Researcher: How does a binder cover exposed hydrophobic strands while accommodating the charged and polar residues around them? That is the problem posed by this site on the molybdopterin synthase sulfur carrier subunit.

The target is: MDVLYFAWVRERVGRPKDKLETDAETVRDLVNELREKEERYAAAFADLDALRVAVDQELTDFDAPLKNAREVAFFPPMTGG

The starting minibinder is: PRSDRRKIKFLIILLQILAEDLKDPEVRKMAMRQINRLRKNGKLERVKGFHGELPNIISGDESKKEAIKAAKKFIKRLKKVL

The two are predicted to dock like this:
């Protein structure tokens, strides 16, 4: 699975993407795993209200399932939508 | 089959990021992939330039200013089909 970071999320994480294997069932579970990776990940993911997520290039929420997901992207709110 | 509404919303987000962070090659690559995935969606035939102008600007050697201008234009056009 590829995990992609954009805008200030990328700046805080310190890299544009990670390639990892995970047993996370939801995006929220994946975030919990990422928070444990390094301190800068914990800082980047501290407030999920400040973040948006897409799974396989579809905008979604943090309760979305990751079953067979190839790609998860994290980014800040860009519009009011 | 569902509407590609969530895919169109994500493409809008990618164009917004491109307009803000102008030389992100990963955003350009993702935008092009999303355009290609949406190419078969009939509703996008109503988006002027979606099949020609937009992919050429995203993949081309357009100046930074031209890419930003195009991104803002297509954000407005894409929102109209949501």
């Amino acid at each position: 699975m590829d995990v992609l970071y954009f805008a200030w999320v990328r700046e805080r994480v310190g890299r544009p993407k990670d390639k990892l294997e995970t047993d996370a069932e939801t995006v929220r579970d994946l975030v919990n795993e990422l928070r444990e990776k390094e301190e800068r990940y914990a800082a980047a993911f501290a407030d999920l209200d400040a973040l948006r997520v897409a799974v396989d290039q579809e905008l979604t929420d943090f309760d979305a399932p990751l079953k067979n997901a190839r790609e998860v992207a994290f980014f800040p709110p860009m519009t009011g939508g | 089959p569902r509407s590609d509404r969530r895919k169109i919303k994500f493409l809008i987000i990618l164009l917004q990021i491109l307009a803000e962070d102008l030389k992100d090659p990963e955003v350009r690559k993702m935008a092009m992939r999303q355009i290609n995935r949406l190419r078969k969606n009939g509703k996008l035939e109503r988006v002027k330039g979606f099949h020609g102008e937009l992919p050429n600007i995203i993949s081309g050697d357009e100046s930074k200013k031209e890419a930003i201008k195009a991104a803002k234009k297509f954000i407005k056009r894409l929102k109209k089909v949501l």

Modeller: The structures and binding effects, however reasonable they look, are computed rather than measured. Each design is compared with the template, the best binder so far, and only improvements carry forward.

Researcher: Binder Arg6 and Lys7, in helix 1, both form salt bridges with target Glu58. What does Arg6Trp+Lys7Thr do?

Modeller: It is predicted to bind more weakly. The binder shifts, with Trp6 against target Gln57 and Thr7 hydrogen-bonded to that residue's backbone. Losing both positive charges beside Glu58 may be the cost, though neither mutation is isolated.

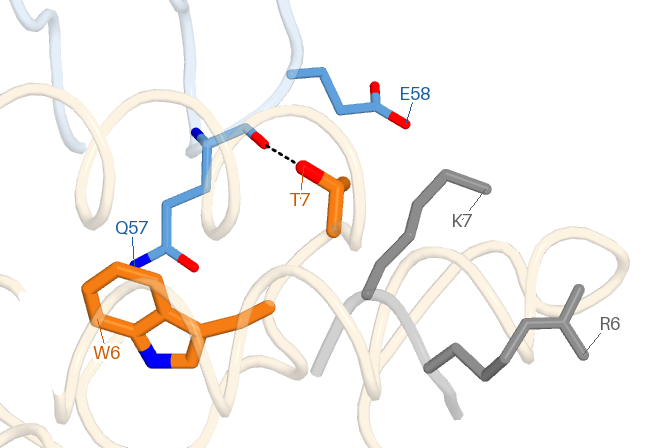
Arg6Trp+Lys7Thr near target Gln57 and Glu58, with old side chains gray, new ones orange and target residues blue. The close-ups each come from a single predicted structure, whose polar contacts are dashed; the text counts only contacts that most of the models share.

Researcher: Binder Ser59, in helix 3, has no stable target contact. What about Ser59Leu?

Modeller: Tighter binding is predicted, so this becomes the template. The leucine finds no steady partner either, and binder Met30 loses contacts, so the interface doesn't explain the gain. Leucine may stabilize the helix.

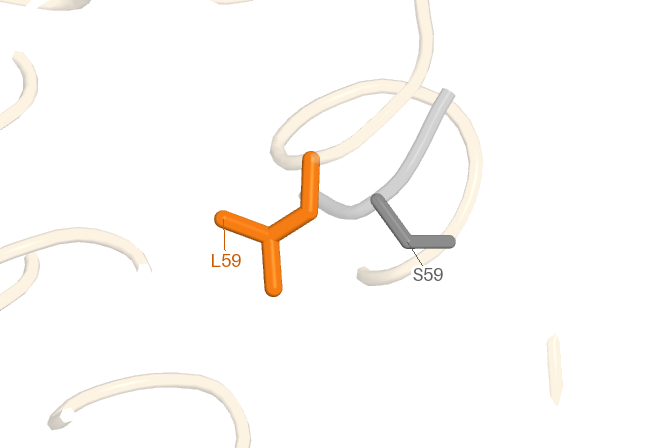
Ser59Leu, with no target residue close enough to show.

Researcher: Binder Lys79, in helix 4, hydrogen-bonds to the backbone of target Gly80 and touches Gly81. And Lys79Tyr?

Modeller: Predicted binding hardly changes. Tyrosine lets go of the target's tail, but the shifted pose pairs binder Asp21 with target Arg10, perhaps compensating.

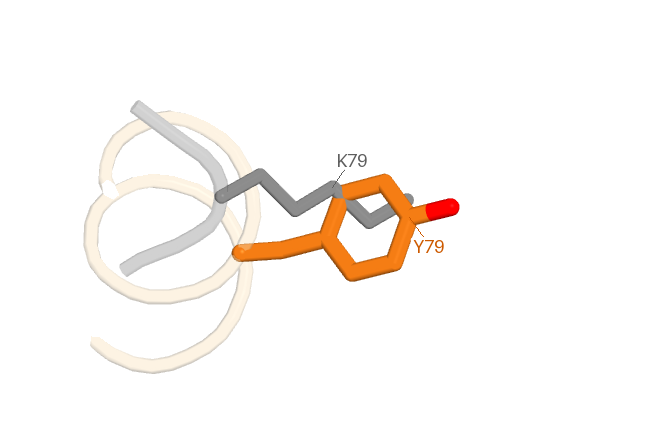
Lys79Tyr, with no target residue nearby.

Researcher: In this template, binder Ser3 hydrogen-bonds to target Glu58. How does Ser3Asn fare?

Modeller: It is predicted to be harmless, without benefit. Asparagine only grazes Glu58, while binder Lys7 gains a hydrogen bond to target Gln57 as the pose moves, possibly an even exchange.

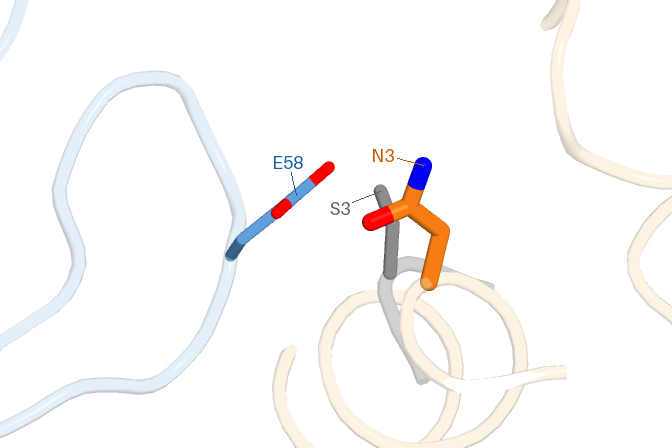
Ser3Asn beside target Glu58.

Researcher: Binder Leu14, in helix 1, just brushes target Phe6. What happens with Leu14Phe?

Modeller: The mutation is predicted to be harmful. The new ring reaches target Phe6 and Phe75, but binder Phe10 loses its contact with Phe75. The binder's two rings probably compete for space.

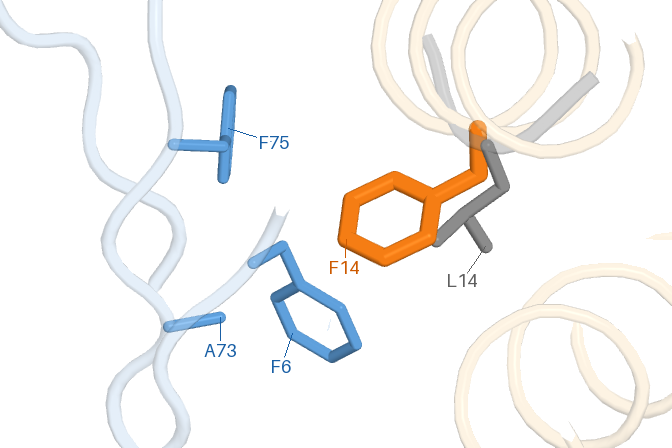
Leu14Phe with target Phe6, Ala73 and Phe75.

Researcher: In helix 2, binder Arg33 forms a salt bridge with target Glu71, and binder Gln34 hydrogen-bonds to the backbone of target Gln57. What of Arg33His+Gln34His?

Modeller: Weaker binding is predicted. Neither histidine holds a contact, and the binder shifts. These shorter, stiffer side chains may be unable to reach the polar partners.

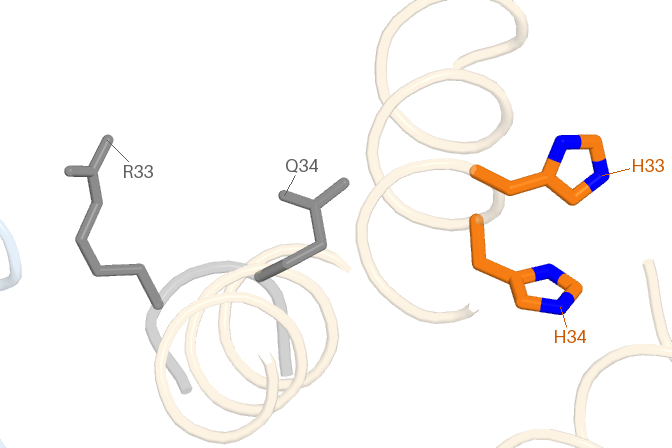
Arg33His+Gln34His, with no target residue in range.

Researcher: Binder Lys7 rests against target Glu58. Does Lys7Ser matter?

Modeller: Hardly, by the prediction. Serine only skims target Gln57 and Glu58, suggesting that this lysine is dispensable while binder Arg6 remains.

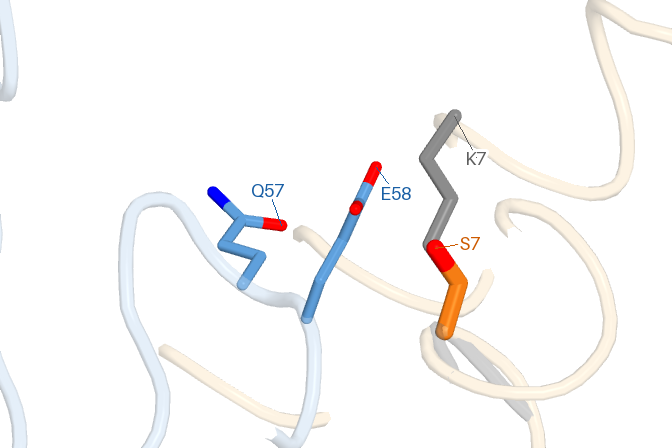
Lys7Ser near target Gln57 and Glu58.

Researcher: Arg33Asp reverses the binder charge that pairs with target Glu71. What follows?

Modeller: The design is predicted to bind about as well. Aspartate makes no lasting contact, but in the shifted pose binder Lys7 engages target Gln57 and binder Phe10 meets target Glu58. Binder Gln34 also loses its hydrogen bond, so those broken polar links alone seem not to explain the histidine pair.

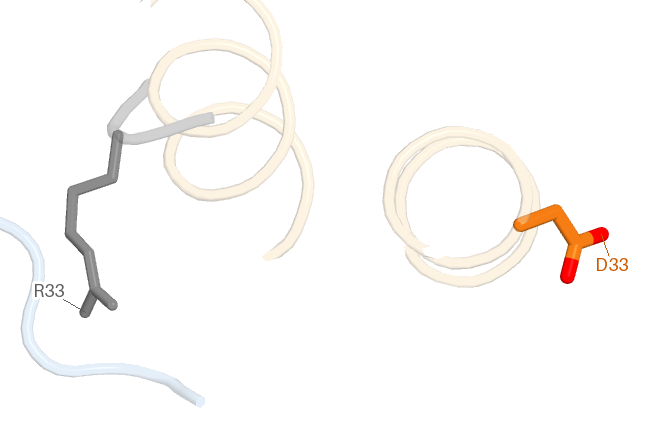
Arg33Asp, with no target residue nearby.

Researcher: Binder Phe10, in helix 1, lies against target Ala54, Gln57 and Phe75. What about Phe10Gln?

Modeller: It is predicted to bind far more weakly. No reliable bound arrangement emerges, so new contacts can't be described. A polar amide presumably cannot replace a ring on this largely hydrophobic patch.

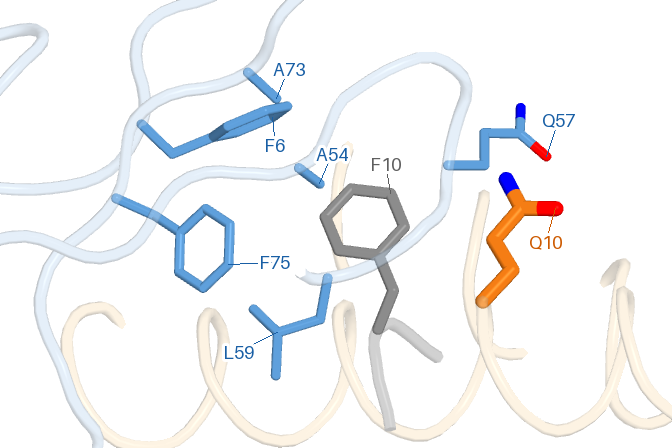
Phe10Gln with target Phe6, Ala54, Gln57, Leu59, Ala73 and Phe75.

Researcher: Binder Asp24, in a loop, makes a salt bridge with target Arg10. And Asp24Leu?

Modeller: That is predicted to be harmful. Leucine scarcely reaches Arg10 and cannot pair with its charge, which likely accounts for the loss.

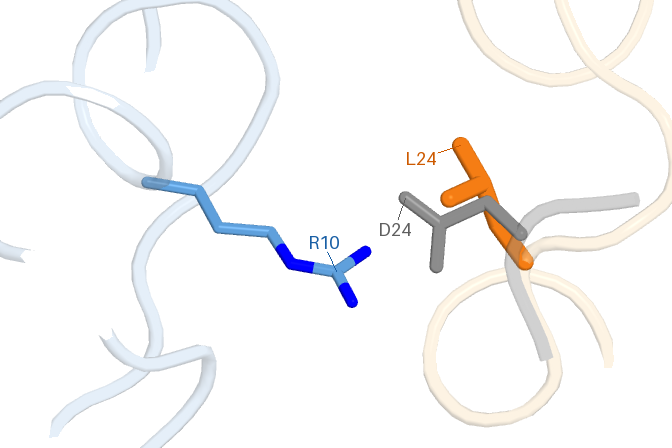
Asp24Leu beside target Arg10.

Researcher: Binder Glu26 grazes target Arg10 and Pro16, while binder Arg33 pairs with target Glu71. How does Glu26Asp+Arg33Leu do?

Modeller: Predicted binding stays level. Neither new residue keeps a target contact, and the pose again moves binder Lys7 toward target Gln57. The Glu71 salt bridge looks replaceable.

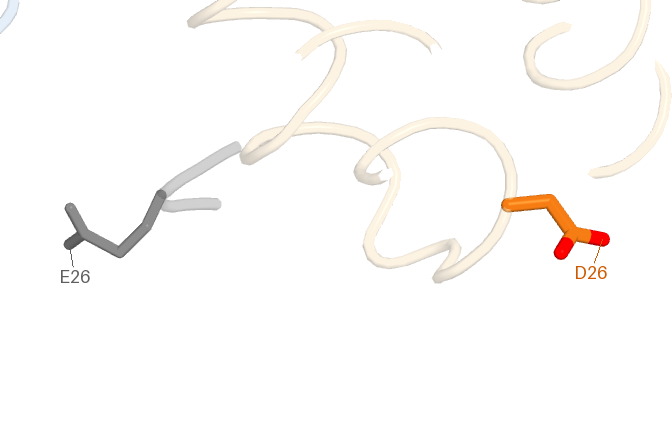
Glu26Asp, with no target residue close by.

Researcher: Binder Val27, in helix 2, touches target Phe6. What does Val27Ile change?

Modeller: It is predicted to be neutral. Isoleucine loses that contact as the binder shifts, and new contacts from helix 1 to target Gln57 and Glu58 may offset this.

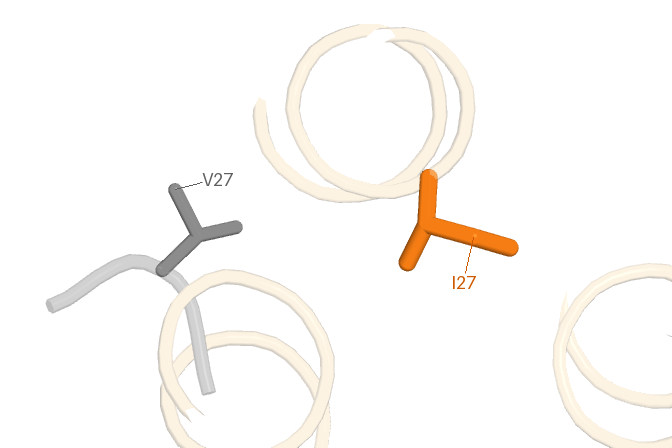
Val27Ile, with no target residue in range.

Researcher: Binder Lys9, in helix 1, leans on target Leu59. What about Lys9Gln?

Modeller: This design is predicted to bind far more tightly and becomes the template. Glutamine still touches Leu59, but the binder repositions: its Phe10 gains target Ala73, its Ile17 gains target Phe75, and its His51 meets target Gln57, while several helix 2 contacts disappear. Removing a charge beside a hydrophobic residue may allow this seating.

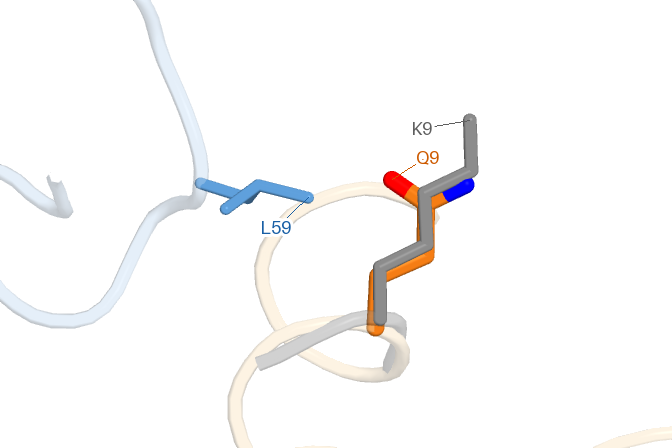
Lys9Gln against target Leu59.

Researcher: Binder Pro55, in helix 3, now touches target Phe6, while binder Ile75, in helix 4, has no steady contact. And Pro55Ile+Ile75Leu?

Modeller: The pair is predicted to be helpful, and both join the template. Ile55 covers target Leu4 as well as Phe6, while Leu75 stays off the interface. Broader hydrophobic contact is a plausible cause, but the two mutations' effects can't be separated.

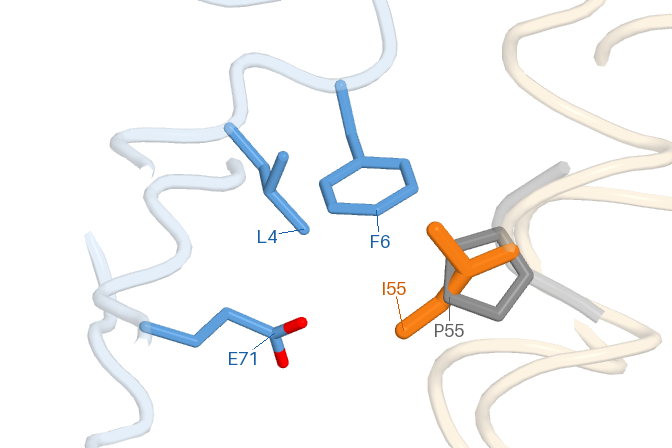
Pro55Ile with target Leu4, Phe6 and Glu71.

Researcher: Binder His51, in helix 3, sits against target Gln57. What happens with His51Ser?

Modeller: Little change in binding is predicted. Serine hardly reaches Gln57, but binder Ile55 now contacts it, perhaps filling in.

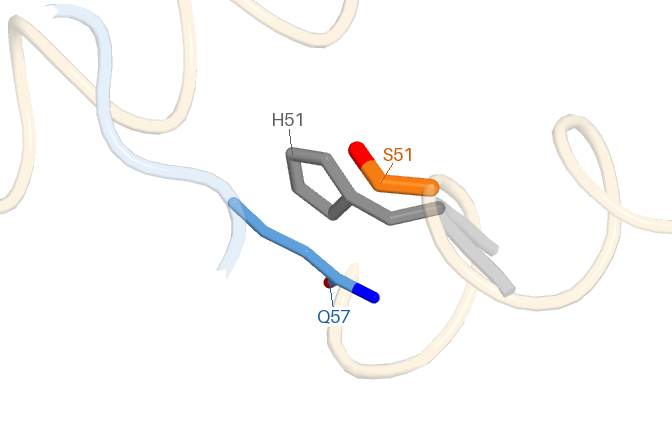
His51Ser near target Gln57.

Researcher: And His51Phe, at that same contact with target Gln57?

Modeller: It is predicted to be harmless, with no gain. Phenylalanine keeps the contact. With both serine and phenylalanine tolerated, this position seems undemanding.

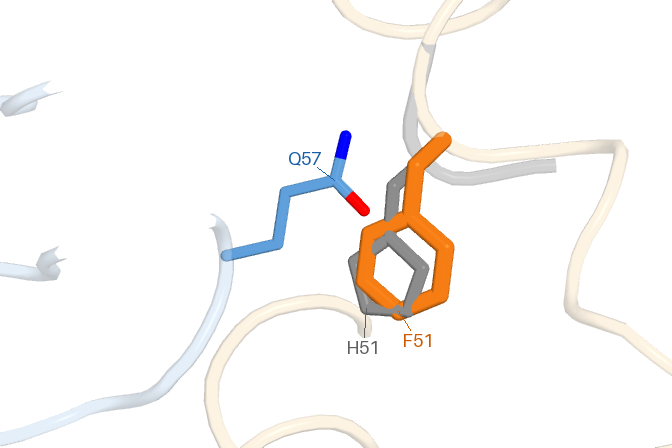
His51Phe beside target Gln57.

Researcher: Binder Arg6 touches target Glu58 and Leu59, with a salt bridge to the former and a backbone-to-backbone hydrogen bond to the latter. Binder Gln16 touches target Met78. What does Arg6Trp+Gln16Leu do?

Modeller: Predicted binding is much the same. Tryptophan gives up the salt bridge but keeps the packing and backbone bond, while Leu16 touches target Met78 and Gly80. Either the charge matters little in this pose or the mutations offset each other.

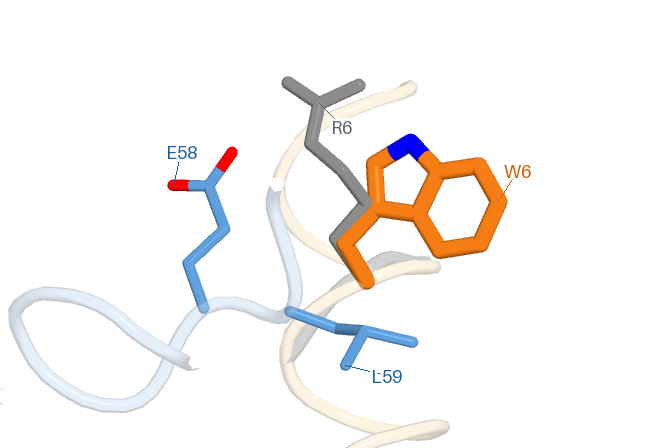
Arg6Trp with target Glu58 and Leu59.

Researcher: Which design is best overall?

Modeller: Lys9Gln+Pro55Ile+Ser59Leu+Ile75Leu, which is predicted to bind far more tightly than the start, with a confidently modelled interface.

Its sequence is: PRSDRRKIQFLIILLQILAEDLKDPEVRKMAMRQINRLRKNGKLERVKGFHGELINIILGDESKKEAIKAAKKFLKRLKKVL

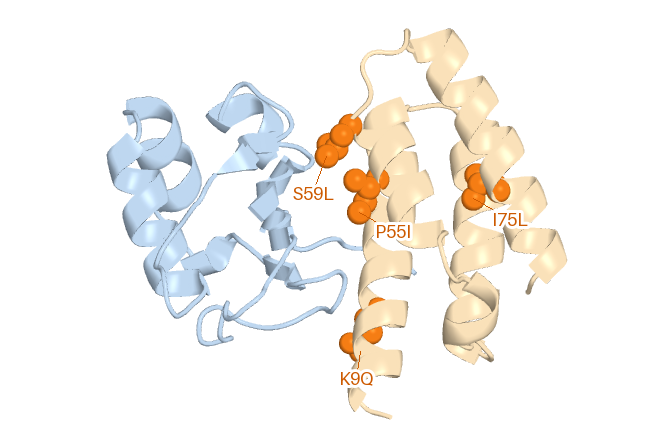
The final complex, with the target pale blue, the binder pale orange and side chains that differ from the start as orange spheres.

Researcher: What does this target want from a binder?

Modeller: The predictions favor hydrophobic coverage from helices 1 and 3. Binder position 10 wants its aromatic ring over target Ala54, Ala73 and Phe75. Around it, aliphatic binder residues Ile13, Leu14 and Ile17 together cover target Leu59, Phe75, Phe6 and Met78, and neutral glutamine is preferred to lysine at binder position 9. From helix 3, binder Ile55, Ile58 and Leu59 gather on target Phe6, and in the final pose that leucine also reaches target Leu4, Arg10 and Pro16.

At the rim, binder Ser3, Arg6 and Lys7 meet target Glu58. Individual polar contacts often look exchangeable, and binder positions 33 and 51 accept quite different side chains. The predictions argue against glutamine at binder position 10, a second ring at 14, leucine at 24 while aspartate there pairs with target Arg10, and stripping neighboring polar contacts together at 6 and 7 or at 33 and 34.